User: The target is a bacterial CoA-binding domain-containing protein: MPNIKGDDGALKTIFSNSKIIAVVGHSEKSSRASYQVAKFLQAVGYRVYPVNPMVKQIDGQRCYPSLEAIPEPVDIVNVFRHPDYLPEIVESAIAIRAATLWTQLKIYHPVAEKRAIEAGLNVIMDACIQIEYQRLGISQK

The starting minibinder is: GDYYYMDPATEMIHLMAMARFLMAQARRMRESGDASPEEIAKNMREVRQFMKNMRQFMGEMAEEMQ

Predicted structure:
Amino acid sequence: MPNIKGDDGALKTIFSNSKIIAVVGHSEKSSRASYQVAKFLQAVGYRVYPVNPMVKQIDGQRCYPSLEAIPEPVDIVNVFRHPDYLPEIVESAIAIRAATLWTQLKIYHPVAEKRAIEAGLNVIMDACIQIEYQRLGISQK
Amino acid sequence: GDYYYMDPATEMIHLMAMARFLMAQARRMRESGDASPEEIAKNMREVRQFMKNMRQFMGEMAEEMQ
């Protein structure tokens, strides 16, 4: 399946069918986009798992050292990491059988994109999940 | 680690894109004539909170450069 960044119907379906989102590269600093987007996702009804091996807690909640440490199936792997790390993040997303890989603005890696598509993931790269949610008028859960 | 830090330029691009979107949304709500006063107030609170967060990020970057 190709990168579906511009496919509004597919995006709406992903938002509707998803419940569990892992935020890879989640910062503990409230000024950062990863923190702000994660709070938005929680506010609209998603369960968010922060993933950052350098951080033990964010806002008193456990921060997970890896995707593999998350104790339930993940629907969306949402990525706030330098593109050089995307190949390894994609392998982890495949290993845990995540449904969707979604990288944030300016985070794109063509080899990782191809690998994720061939593995059958829904792939969105270089797009802000909060902006797409709000632009599409998605109803809160 | 590397998970924690996006470079400052990429971070600012992301925050600017979010700000641009929220301001455009606010303008559309005011121009539509269909938004309630409460909906407009809520949107303006979101814009103000985002601007506060951007100022905080810029302050954190200035401290780290010292």

Model: All structures and effects described here are computational predictions and may not reflect real binding.

User: Is binding lost with the binder mutation F50V?

Model: No, it's predicted to improve, and this candidate becomes the baseline. Both side chains, on helix 2, only graze target Q36. That residue now packs against binder M18 instead of N53, so the smaller valine may help indirectly.

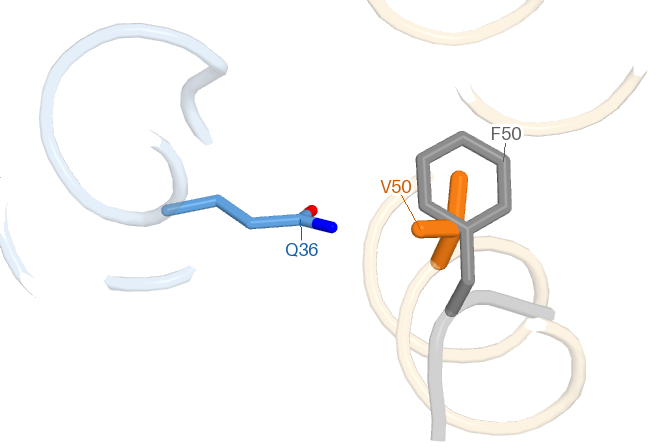
F50V near target Q36, with the old side chain gray, the new one orange and target residues blue. Dashes in these pictures mark polar contacts in a single prediction; some don't hold up in repeat predictions, and the text doesn't count them.

User: How would you categorise F21Y?

Model: Affinity-reducing in the prediction, so F21 stays. This helix 1 ring still lies against target I131, Q134 and R135, and tyrosine adds hydrogen bonds to the backbone of the last two. These may not repay stripping water from the hydroxyl, and binder H14 also loses contact with target F80.

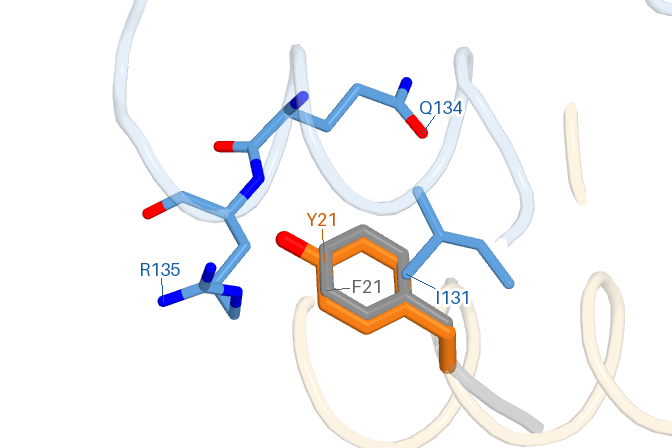
F21Y with target I131, Q134 and R135.

User: Is M6I+H14Q an upgrade?

Model: Yes, a predicted upgrade, and the new baseline. In the binder's loop, I6 keeps methionine's contacts with target F80 and I107 and adds R81. On helix 1, Q14 gives up target F80, keeps the hydrogen bond to Q104 and adds one to the L105 backbone. Its amide plausibly suits this polar spot, though either mutation could drive the gain.

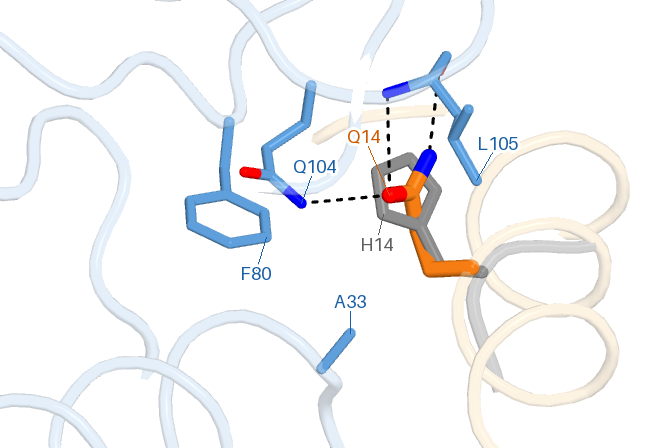
H14Q with target A33, F80, Q104 and L105.

User: Should I expect D2E+R28K to boost binding?

Model: No, expect little change, and the baseline stands. Both swaps conserve charge, and neither loop position 2 nor helix 1 position 28 steadily touches the target, before or after.

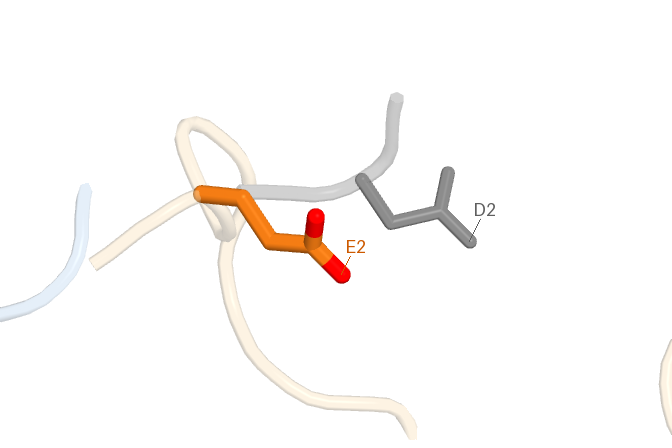
D2E, with the old binder overlaid on the new pose and no target residue close enough to draw.

User: Would Y5V+I6W+L15Q+E64Y be considered affinity-maturing?

Model: No, it sharply erodes predicted affinity and is dropped. In the loop, V5 loses tyrosine's hydrogen bond to target N52, while bulky W6 leaves target F80, R81 and I107 for R32. Binder Q15 trades packing against target A33 for a hydrogen bond to the S31 backbone, and Y64 forfeits the salt bridge to target K29. No single loss can take the blame.

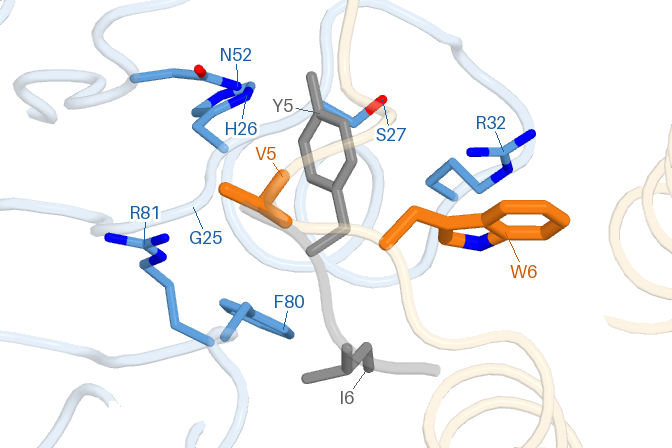
Y5V+I6W with target residues including S27, R32, N52, F80 and R81.

User: Is binding lost with A17L?

Model: Yes, predicted binding declines, so A17 stays. This helix 1 alanine only brushes target L105 and I131. Leucine packs against L105, but binder I13 loses its contact there, suggesting that the extra bulk displaces a neighbour.

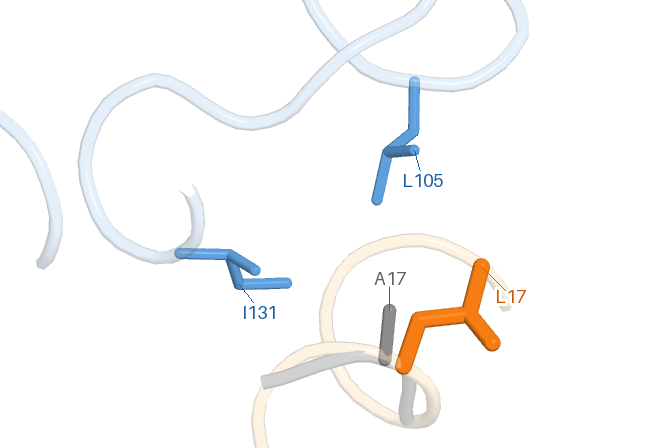
A17L with target L105 and I131.

User: Is E60G affinity-enhancing, affinity-reducing or affinity-neutral?

Model: Affinity-reducing, as modelled, so E60 remains. Glycine removes a hydrogen bond to target S31 and a salt bridge to R32, and the bridge from binder E64 to target K29 also goes. Helix 2 probably needs that charge pairing, and glycine may loosen the helix too.

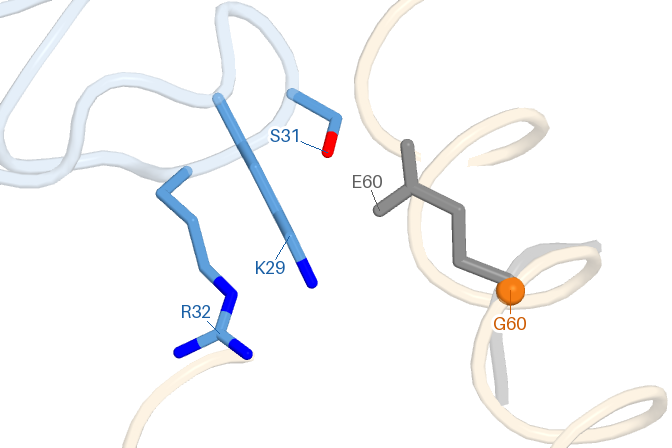
E60G with target K29, S31 and R32.

User: Is E11N+E46Q an upgrade?

Model: No, more of a predicted sidegrade, and it isn't kept. Binder N11 still rests against target R32 and hydrogen-bonds to the A33 backbone, while binder Q46 retains the hydrogen bond to target Q134. Neutral amides apparently serve here as well as acids.

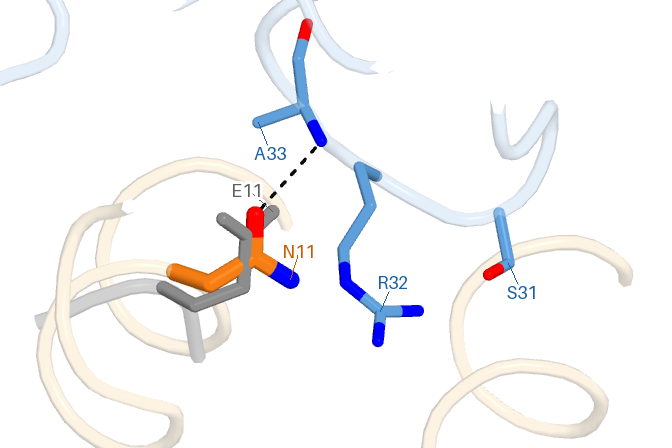
E11N with target S31, R32 and A33.

User: Should I expect a boost from Q25T?

Model: No, expect about the same binding, so Q25 stays. This helix 1 glutamine only skims target Q134, and threonine makes no lasting contact, so there seems little to lose.

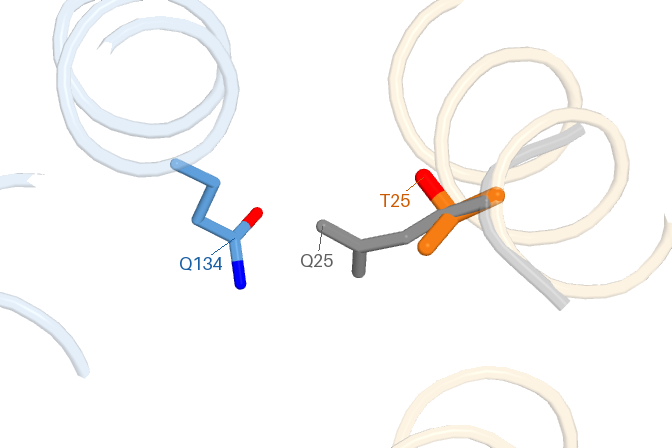
Q25T with target Q134.

User: Would I6E+E11D+F57S+E60D mature affinity?

Model: No, computed affinity falls steeply, and the baseline holds. Binder E6 gains backbone hydrogen bonds but loses target I107 and brings a charge near hydrophobic F80. Binder D11 keeps glutamate's contacts. On helix 2, S57 exchanges ring packing against target R32 for a hydrogen bond to the S31 backbone, and the shorter D60 loses its bonds to both. The weaker hold on R32 plausibly contributes.

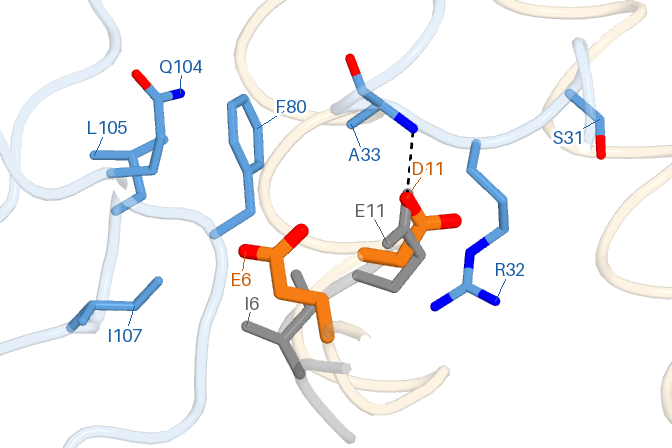
I6E+E11D with target residues including R32, A33, F80 and I107.

User: Is binding lost with Y4Q?

Model: No, it's predicted to be preserved, though the baseline keeps Y4. Glutamine gives up the ring's packing against target P53, M54 and R81 but retains the backbone hydrogen bond to R81. That packing appears dispensable at this loop position.

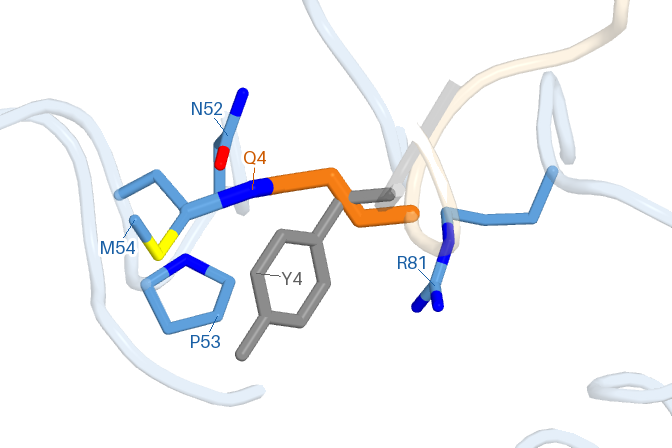
Y4Q with target N52, P53, M54 and R81.

User: Categorise Y4F+E11D+E46R+E60N.

Model: Strongly affinity-reducing in the prediction, so it's set aside. Binder F4 keeps the ring's packing but not the backbone hydrogen bond to target R81, and binder R46 loses the hydrogen bond to target Q134. Binder D11 gains a salt bridge to target R32, while N60 loses its own, along with the bond to target S31. This echoes E60G, although the other mutations may contribute.

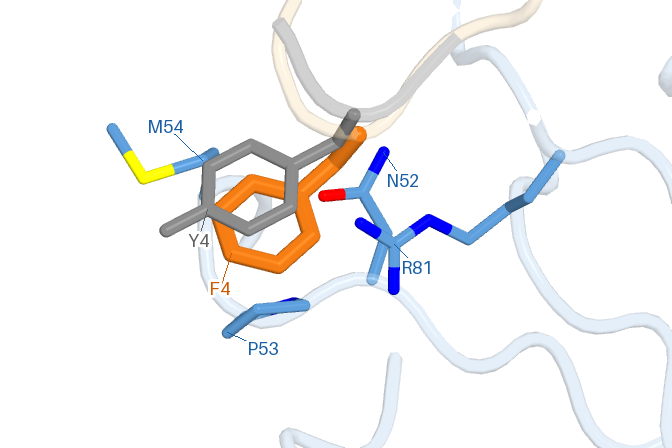
Y4F with target N52, P53, M54 and R81.

User: Is F21L+E60I an upgrade?

Model: No, a large predicted downgrade, and neither is kept. Binder L21 still meets target I131 and Q134 but no longer reaches R135. Nonpolar I60 cannot replace glutamate's bonds to target S31 and R32. Weakening both helices' contacts at once may explain the size of the drop.

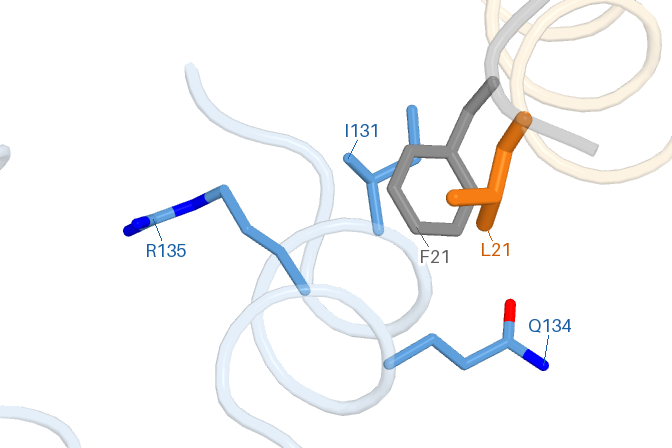
F21L with target I131, Q134 and R135.

User: Should I expect L22Y+Q25E+N53I+M61E to boost binding?

Model: Yes, a boost is predicted, and this candidate becomes the baseline. On helix 1, L22 hardly reaches target Q134, whereas Y22 packs against it and hydrogen-bonds to both Q130 and Q134. Binder E25 has no steady contact. On helix 2, I53 replaces a hydrogen bond to target Q36 with packing, and E61 forms a salt bridge to target R32 where methionine has no stable partner. The new polar contacts are plausible contributors, but no mutation is isolated.

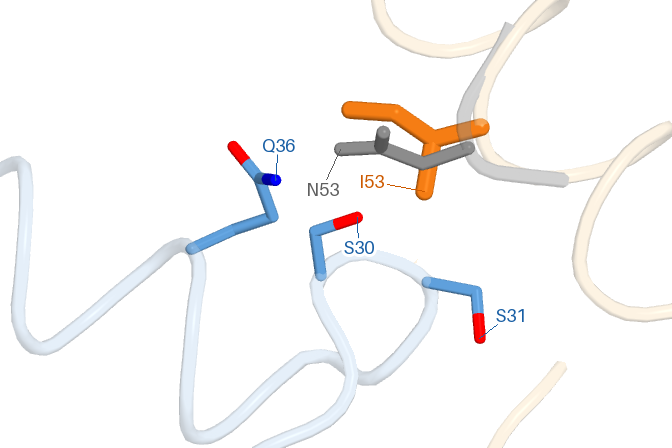
N53I with target S30, S31 and Q36.

User: Would Q14M count as affinity-maturing?

Model: No, it severely erodes modelled affinity, so Q14 stays. Methionine packs against target A33, Q104 and I107 but loses the hydrogen bonds to Q104 and the L105 backbone. Binder I13 and M18 also lose contacts. Since histidine and glutamine both bond to target Q104, this site appears to need a polar partner.

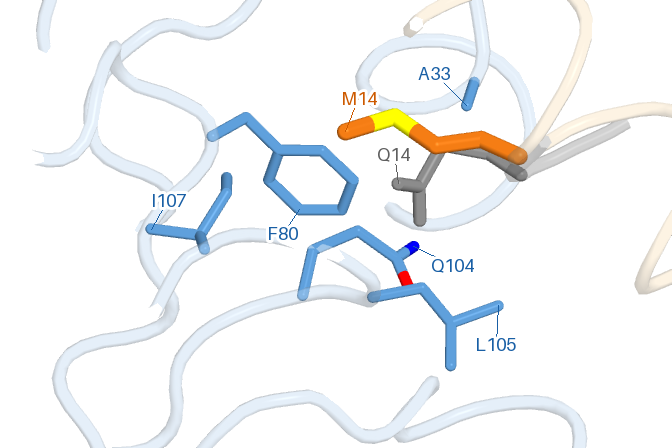
Q14M with target A33, F80, Q104, L105 and I107.

User: Is binding lost with Y4W?

Model: No, it's expected to hold about level, and Y4 remains. Tryptophan covers the same target patch and adds V24, but loses hydrogen bonds to target V51 and R81. Binder Y3 picks up a backbone bond to R81, so the loop may compensate by adjusting.

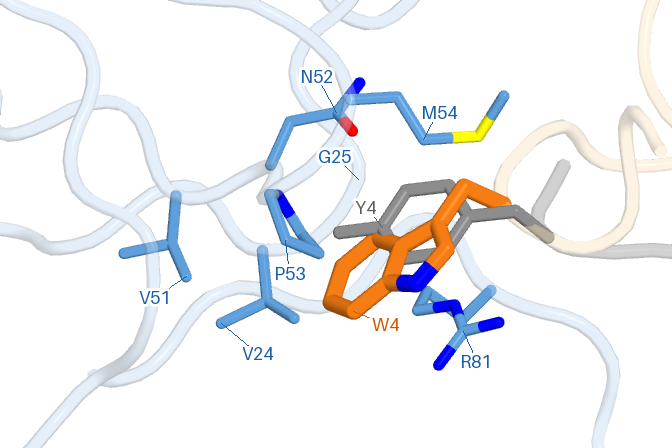
Y4W with target V24, G25, V51, N52, P53, M54 and R81.

User: Which design is best overall, and what does this target want from a binder?

Model: The best carries M6I+H14Q+L22Y+Q25E+F50V+N53I+M61E and is predicted to bind far better than the start, with a confidently modelled interface.

Its sequence is: GDYYYIDPATEMIQLMAMARFYMAEARRMRESGDASPEEIAKNMREVRQVMKIMRQFMGEEAEEMQ

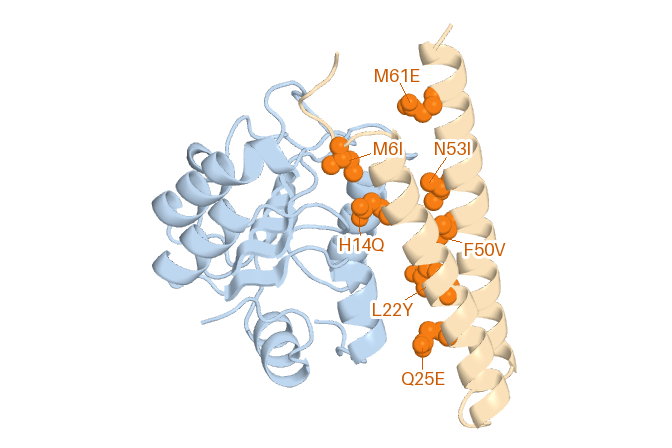
The final complex, with the target pale blue, the binder pale orange and side chains that differ from the start as orange spheres.

On binder helix 1, the predictions favor glutamine at 14, hydrogen-bonding to target Q104 and the L105 backbone, a small residue at 17, and phenylalanine at 21 against target I131, Q134 and R135. On helix 2, they favor valine over phenylalanine at 50, and glutamate at 60, whose charge and reach suit target S31 and R32.

Other preferences rest on combined mutations and are less certain: isoleucine at 6 against target R81 and I107, tyrosine at 22 for target Q130 and Q134, hydrophobic side chains at 53 and 57, and glutamates at 61 and 64 facing target R32 and K29. Binder positions 2, 4, 25 and 28 tolerate some variation, and 11 and 46 accept amides.

The predictions argue against removing the hydrogen bonds at 14, crowding 17, adding a hydroxyl at 21 or giving up the salt bridge at 60. Extra contacts alone do not ensure a gain, particularly when a neighbour loses its own.